Biochemist: The target is a winged helix-turn-helix transcriptional regulator from Acidithiobacillaceae.

Its sequence: MKKTAPSPDTSVAAETCLVRCFHPLEINRVRKHLKADGVHLAAAADRFKALGNVKRLTILQALRVTELCVCDIAHLLGLSVAATSQQLRQLRSQGWVVTRSDGKMVYCQLSKTAPLRDLDAVLQLLDSTHVSAPHPVPDTELGDADA

The starting minibinder: PEEYYNDFFDFMDAAFDILGGDDDDDDDDTISPEIDRTIEYGYRLYQENYEEFMRYFEEFLSRS

The two are predicted to dock like this:
């Protein structure tokens, strides 16, 4: 019996768990898989955070048409400049938009590297599951965020 | 100065960091009245008098 491939770290993992680990060998295999694939789940979650909000989706779709100033975006959303700036802060930090100014106005446009394919994929999901909605609903159905 | 890139957004970030203090909520409709007034005032200065905006921004940063 020369299978002495030691697993010295299992005792350390058990000591640091807040919850009892019932399947330590399976958990170790899962950890290796997550690391070996180089999956950046936190970065992926941050990337999609912008897509989970109606106001931010509205901004992104509007900016596909043209560059807009912060005041015009605020008007479009029915928000204050501060509330609009909070939305743009999230989009900017996630790499969706860039800003510039001309000394009087602050303009916002899509980043050249914005992942528009991810945005299109999300919108296509809605299209494939709800093909019977030819028109936007009346303004009483302008949804705030679906959580 | 023709290159005012991100100066207003830098001020906005500072306002949220200094006055808001807390985490990022997904509830976008809730803005502290103090943050709202501060950003509105700073935006008006930015549009009307860039030099006063930069002075206000520097003073704002020194308060923390």
């Amino acid at each position: 019996m020369k299978k002495t491939a030691p697993s010295p770290d299992t005792s350390v993992a058990a000591e640091t768990c807040l919850v009892r680990c019932f399947h330590p060998l399976e958990i170790n295999r899962v950890r290796k898989h997550l690391k070996a694939d180089g999956v950046h789940l936190a970065a992926a979650a941050d990337r999609f955070k912008a897509l989970g909000n109606v106001k931010r989706l509205t901004i992104l779709q509007a900016l596909r048409v043209t560059e807009l100033c912060v005041c015009d975006i605020a008007h479009l959303l029915g928000l204050s400049v501060a509330a609009t700036s909070q939305q743009l802060r999230q989009l900017r930090s996630q790499g969706w938009v860039v800003t510039r100014s001309d000394g009087k106005m602050v303009y916002c446009q899509l980043s050249k590297t914005a992942p528009l394919r991810d945005l299109d994929a999300v919108l296509q999901l809605l299209d494939s599951t709800h093909v019977s909605a030819p028109h936007p609903v009346p303004d009483t159905e302008l949804g705030d965020a679906d959580a | 100065p023709e290159e005012y890139y991100n100066d207003f957004f830098d001020f906005m970030d500072a306002a949220f960091d200094i006055l808001g203090g807390d985490d990022d909520d997904d509830d976008d409709d809730t803005i502290s009245p103090e943050i709202d007034r501060t950003i509105e005032y700073g935006y008006r200065l930015y549009q009307e008098n860039y030099e006063e905006f930069m002075r206000y921004f520097e003073e704002f940063l020194s308060r923390s």

Structural biologist: Every structure here is computed, and every binding outcome is inferred from those models rather than measured.

Biochemist: What happens when the binder's Tyr5 goes to Val and Asp29 to Glu?

Structural biologist: The prediction hardly moves. Both are loop residues, and neither version settles reliably on the target, so there are no contacts to compare. The starting design remains the parent.

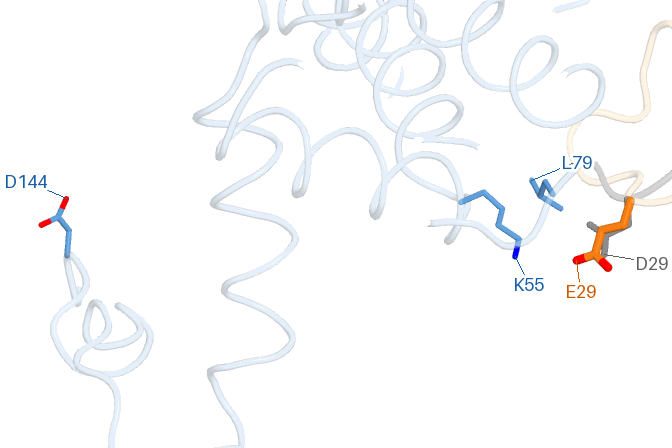
Asp29 to Glu near target Lys55 and Leu79, with the old side chain gray, the new one orange and target residues blue. In every panel, a dashed line is a polar contact in that particular model; only those that persist from model to model count as bonds in the text.

Biochemist: And Met12 to Ala with Asp36 to Arg?

Structural biologist: The modelled interaction gets stronger, and this becomes the parent. A defined pose appears, with Ala12 in helix 1 grazing target Ser85 and Arg36 in helix 2 resting on target Ala82. Less bulk at 12 or less negative charge at 36 might help, but their effects can't be separated.

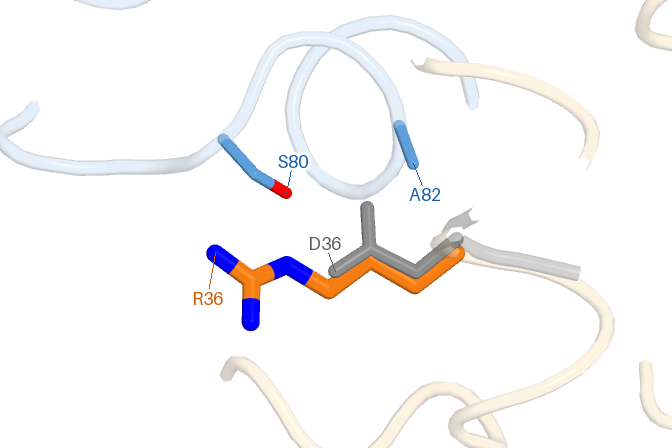
Asp36 to Arg, with target Ser80 and Ala82.

Biochemist: How about Asp13 to Ser and Asp29 to Asn?

Structural biologist: That variant is predicted to bind worse, and its placement becomes uncertain. The parent's Asp13 forms salt bridges with target Arg89 and Arg92, which neutral serine cannot do. That seems the likelier cause, since Asp29 only brushes target Leu79.

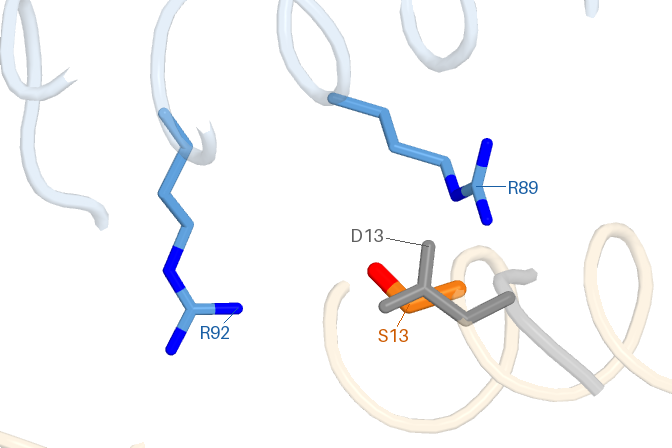
Asp13 to Ser beside target Arg89 and Arg92.

Biochemist: Asp24 to Pro, together with Ser62 to Ala?

Structural biologist: It comes out ahead in the prediction, and both mutations carry forward. Position 24 trades a salt bridge with target Lys49 for light contact with target Arg56 and Gln90, while position 62 in helix 3 has no lasting contact either way. Proline may restrain the loop, but the contacts alone don't explain the gain.

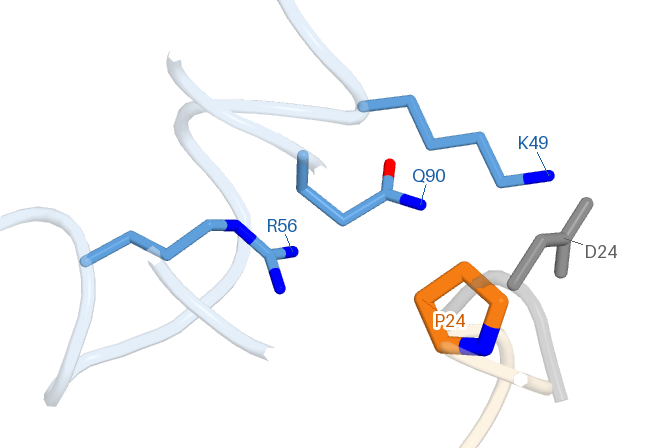
Asp24 to Pro among target Lys49, Arg56 and Gln90.

Biochemist: What about Phe8 to Ser and Glu40 to Gln?

Structural biologist: The calculation strongly disfavors them, and no reliable pose survives. In the parent, Phe8 lies against target Val81 and Val106, and Glu40 hydrogen-bonds to the backbone of target Val81 and Ala82. Serine offers little hydrophobic surface, and a neutral amide usually accepts hydrogen bonds more weakly than a carboxylate. Either could matter.

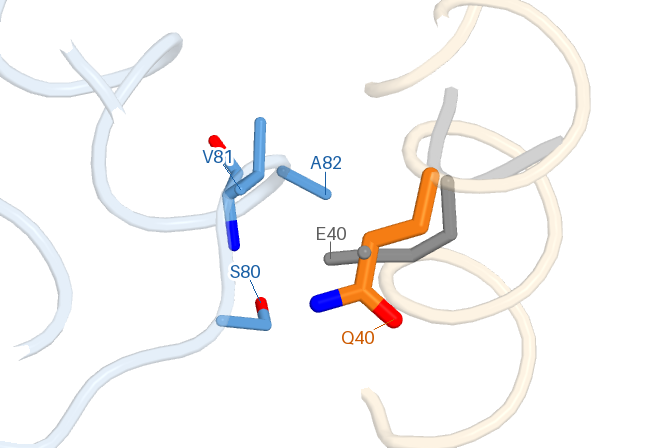
Glu40 to Gln, overlaid on the parent's pose, with target Ser80, Val81 and Ala82.

Biochemist: Suppose Tyr43 goes to Arg and Gln47 to Met.

Structural biologist: Predicted binding is much worse, with no dependable pose. Both sit in helix 2, where Tyr43 covers target Cys71 and Val81, while Gln47 just skims target Lys104 and Met105. A charge on that nonpolar patch is my main suspect.

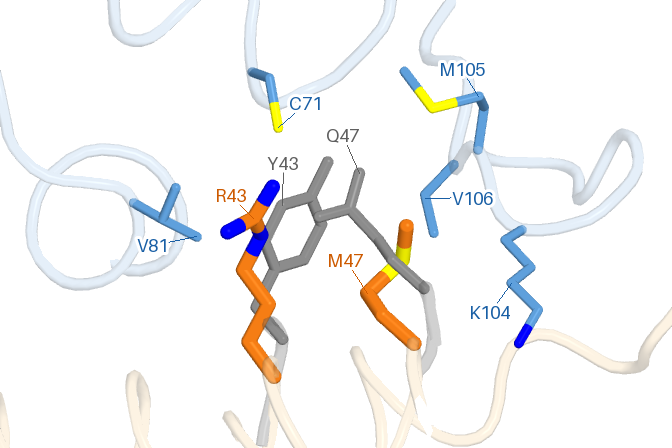
Tyr43 to Arg and Gln47 to Met, with target Cys71, Val81, Lys104 and Met105.

Biochemist: And Tyr43 to Asp alone?

Structural biologist: It falls far behind in the prediction, again without a settled pose. This isolates position 43, and suggests that target Cys71 and Val81 need the ring's broad surface, which a short, charged side chain cannot supply.

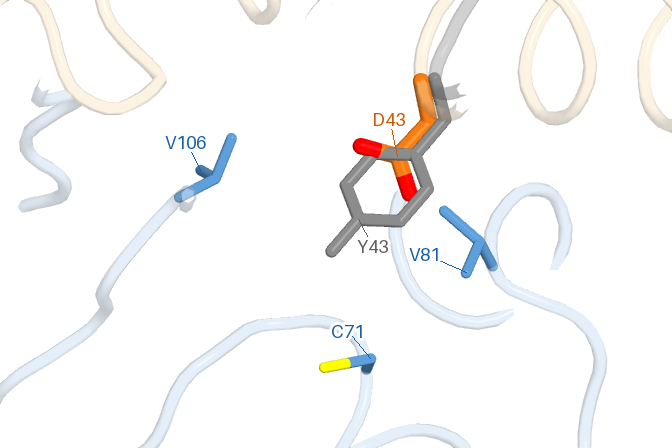
Tyr43 to Asp, overlaid on the parent's pose, near target Cys71 and Val81.

Biochemist: What do Ile39 to Val and Tyr46 to Pro do?

Structural biologist: The modelled interaction gets much weaker, and the binder's position is unresolved. Ile39 normally touches target Ala82. Tyr46 hydrogen-bonds to target Ser101 and lies along target Gly103, Lys104 and Val106. Proline removes that ring and may distort helix 2, while the shorter valine could loosen packing.

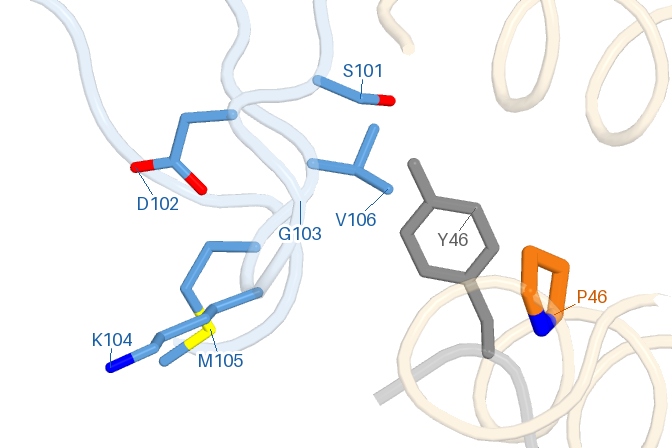
Tyr46 to Pro, with target Ser101, Gly103, Lys104 and Val106.

Biochemist: Take Asn6 to Asp, Asp25 to Ala and Tyr43 to Lys.

Structural biologist: Together they are heavily disfavored by the calculation, leaving no trustworthy pose. The parent's Asn6 hydrogen-bonds to target Thr99, and Asp25 grazes target Lys49. Another charged replacement for Tyr43 fits the earlier pattern, though the other mutations may contribute.

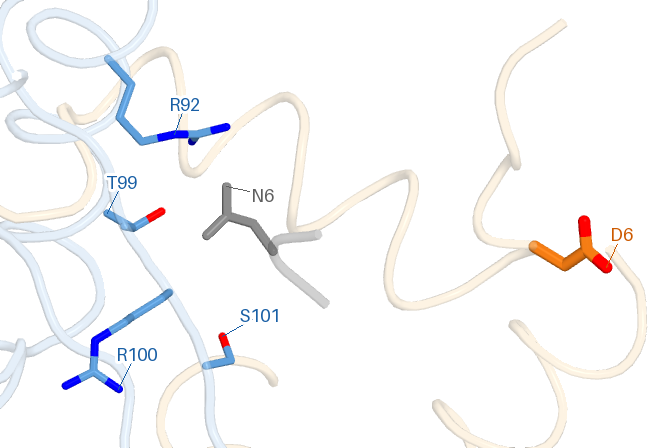
Asn6 to Asp, overlaid on the parent's pose, near target Arg92, Thr99 and Ser101.

Biochemist: Asp22 to Ser with Asp28 to Thr?

Structural biologist: Predicted binding is about level, so the parent stays. Position 22 gives up a salt bridge with target Arg89 and brushes target Gln86, while position 28 shifts from target Lys55 to Gln87. This loop appears able to rearrange around small polar substitutes.

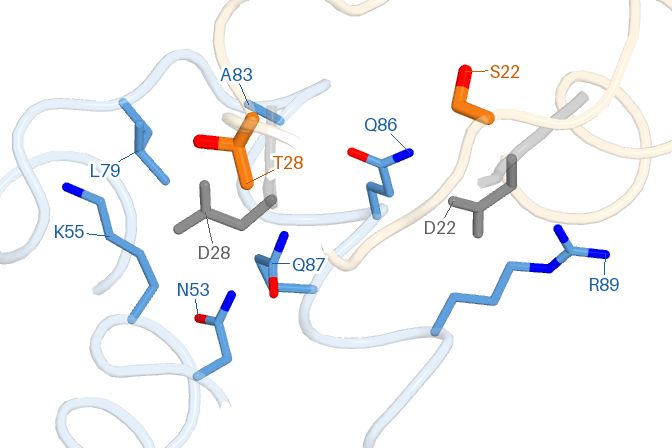
Asp22 to Ser and Asp28 to Thr, with target Lys55, Gln86, Gln87 and Arg89.

Biochemist: And Ala12 to Gly with Asp22 to Val?

Structural biologist: That pair is predicted to bind far worse, with no clear pose. Losing Asp22's bridge to target Arg89 seems insufficient, since the serine variant loses it too. Valine may suit the polar surroundings poorly, or glycine may destabilize helix 1 where Ala12 meets target Ser85.

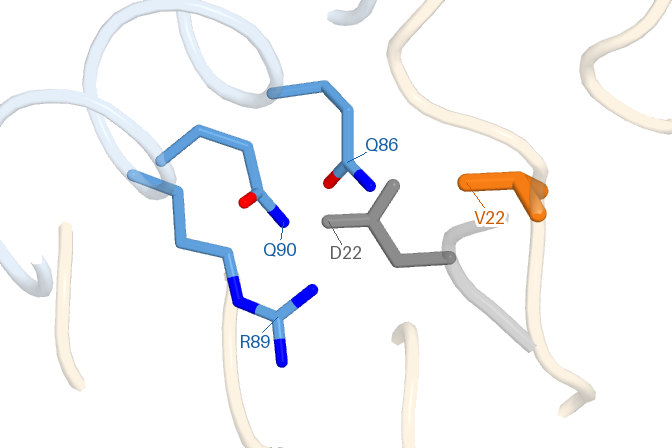
Asp22 to Val near target Gln86, Arg89 and Gln90.

Biochemist: What about Tyr46 to Leu?

Structural biologist: The calculation shows no real preference, and the parent keeps tyrosine. Leucine loses the hydrogen bond to target Ser101 and only skims target Lys104 and Val106. Meanwhile, binder Tyr43 reaches target Val70 and binder Gln47 hydrogen-bonds to the backbone of target Lys104, which may compensate.

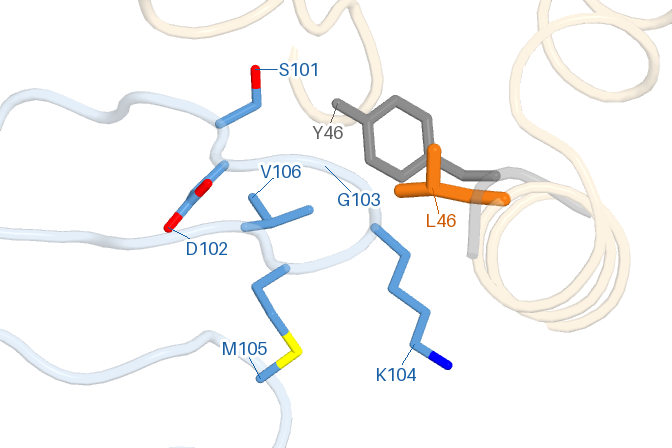
Tyr46 to Leu beside target Ser101, Lys104 and Val106.

Biochemist: How do Phe16 to Lys and Ile31 to Val fare?

Structural biologist: They come out far behind in the prediction, and the pose is lost. Phe16 spreads over target Ser85, Gln86 and Arg89, and Ile31 rests on target Ala82, Ala83 and Gln86. Lysine would put positive charge beside that arginine, and valine reduces nonpolar surface, so both are plausible causes.

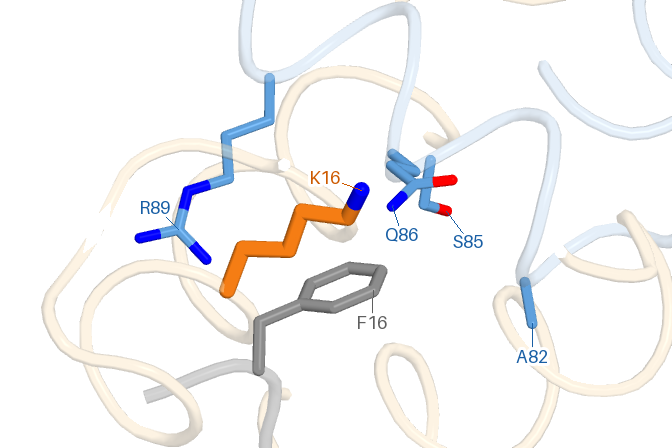
Phe16 to Lys, overlaid on the parent's pose, with target Ser85, Gln86 and Arg89.

Biochemist: Asp13 to Glu plus Tyr46 to Ile?

Structural biologist: The modelled interaction weakens sharply, with no convincing placement. Glutamate keeps the charge, but its length may misalign the bridges to target Arg89 and Arg92. As leucine is tolerated at 46, losing the ring near target Ser101 is probably not enough, though isoleucine's branching near the backbone could fit poorly.

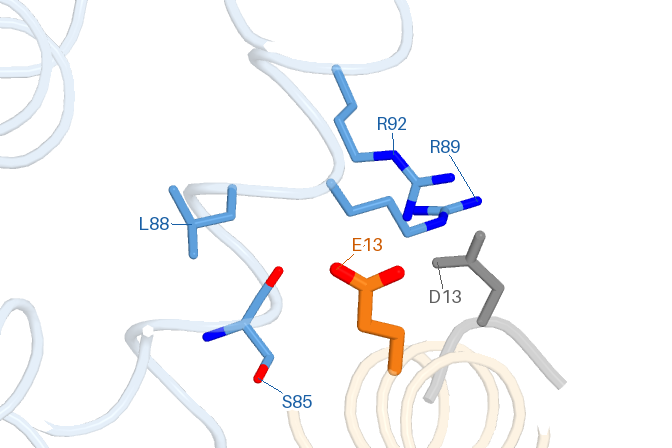
Asp13 to Glu beside target Arg89 and Arg92.

Biochemist: And Phe9 to Met?

Structural biologist: It ties with the parent in the prediction and isn't kept. Methionine retains the helix 1 contacts with target Ser85, Arg92 and Thr99 but loses target Val70, Leu88 and Val106. New hydrogen bonds, from binder Arg36 to target Ser80 and binder Tyr46 to the backbone of target Met105, may offset that.

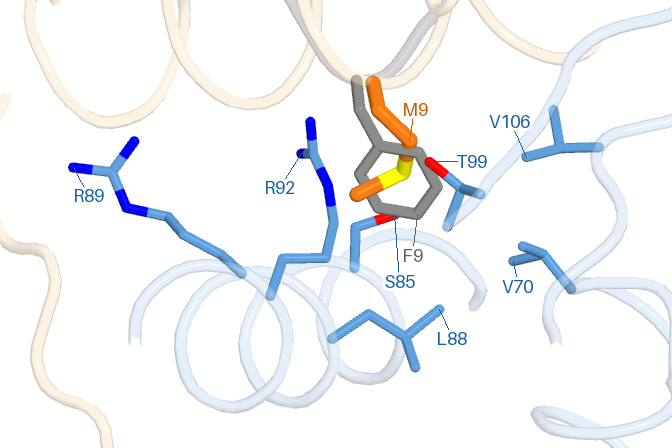
Phe9 to Met among target Val70, Ser85, Leu88, Arg92, Thr99 and Val106.

Biochemist: What does Asp26 to Gly do?

Structural biologist: The calculation favors it, making this the parent. Asp26 has no persistent contact, whereas glycine's backbone hydrogen-bonds to target Gln86 and Gln87, and binder Asp22 gains a hydrogen bond to target Gln90. Glycine's flexibility probably lets the loop bend closer.

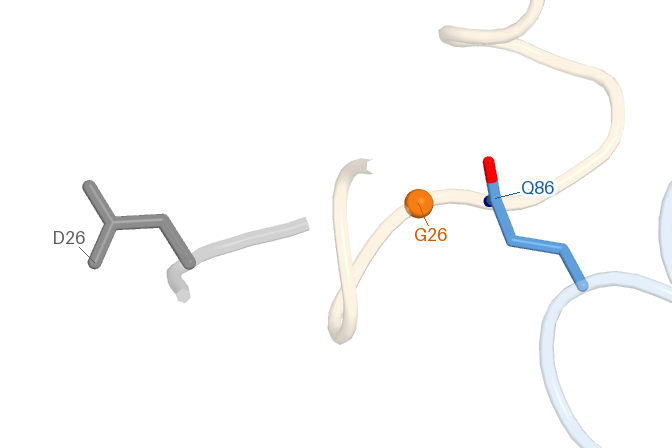
Asp26 to Gly near target Gln86, with the earlier binder overlaid on the variant's pose.

Biochemist: How about Phe9 to Met, Ile31 to Leu and Tyr50 to Arg together?

Structural biologist: That variant is predicted to bind better and takes over as parent. Arg50 in helix 3 hydrogen-bonds to the backbone of target Gly103, which tyrosine only grazes. Position 31 moves from target Ala83 and Gln86 to Ala82 and Ala83. Met9 holds target Leu88 but gives up Val70 and Val106. Binder Asn6 also loses target Thr99, and binder Phe16 loses target Ser85. Met9 alone is neutral in the earlier parent, which points toward the other mutations without singling one out.

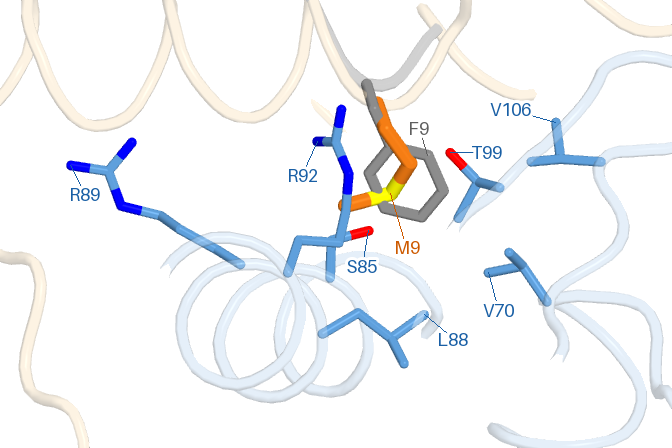
Phe9 to Met, with target Val70, Ser85, Leu88, Arg92, Thr99 and Val106.

Biochemist: And Asp28 to Gln with Leu31 to Phe?

Structural biologist: The modelled interaction gets far weaker, so the parent stands. Asp28 now hydrogen-bonds to the side chain and backbone of target Ser80, whereas glutamine finds no stable contact. Phe31 keeps target Ala82 and Ala83 and adds Gln86, and binder Asp13 and Pro24 gain some packing, but binder Gly26 loses its bond to target Gln87. The loop may be displaced by losing its anchor, by the bulkier ring, or both.

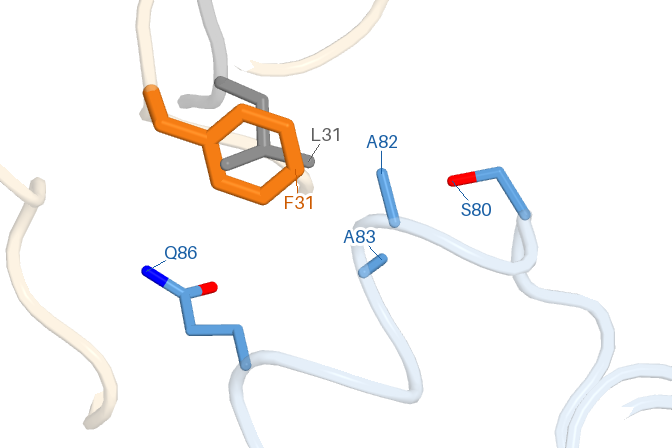
Leu31 to Phe beside target Ser80, Ala82, Ala83 and Gln86.

Biochemist: Which design is best overall?

Structural biologist: The one carrying Met9, Ala12, Pro24, Gly26, Leu31, Arg36, Arg50 and Ala62. It is predicted to bind far better than the start, with a well-defined interface.

Its sequence: PEEYYNDFMDFADAAFDILGGDDPDGDDDTLSPEIRRTIEYGYRLYQENREEFMRYFEEFLARS

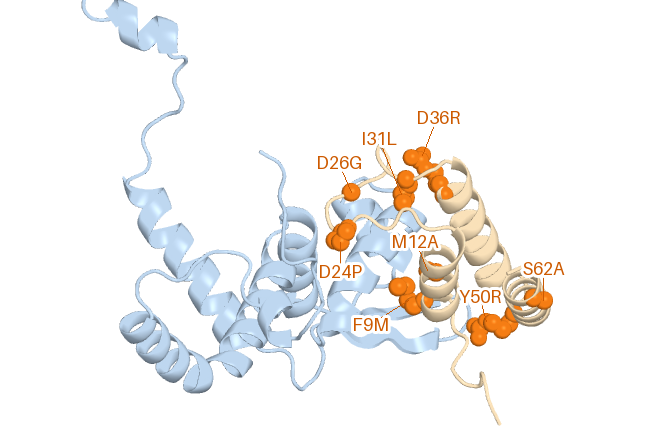
The final complex, with the target pale blue, the binder pale orange and side chains that differ from the start as orange spheres.

Biochemist: So what does this target want from a binder?

Structural biologist: The predictions favor acids facing its arginines: binder Asp10, Asp13, Asp17 and Asp22 around target Arg89 and Arg92, and binder Asp25 at target Arg56. They also favor hydrophobic cover, with binder Phe8 and Tyr43 on the patch around target Val81, Met or Phe at binder position 9 against target Leu88, binder Phe16 along target Arg89, and binder Leu31 and Ile39 on target Ala82.

Hydrogen bonds complete the modelled interface. Binder Glu40 and Arg50 reach the target's backbone, binder Asp28 holds target Ser80, and the loop containing Pro24 and Gly26 offers its backbone to target Gln87. Binder position 46 accepts Tyr or Leu.

The clearest thing to avoid is a charged residue at binder position 43. The calculations also caution against replacing Phe8, Asp13, Phe16 or Glu40, putting glycine or proline into the contacting helices, or enlarging residues 28 and 31, though those lessons come from combined mutations.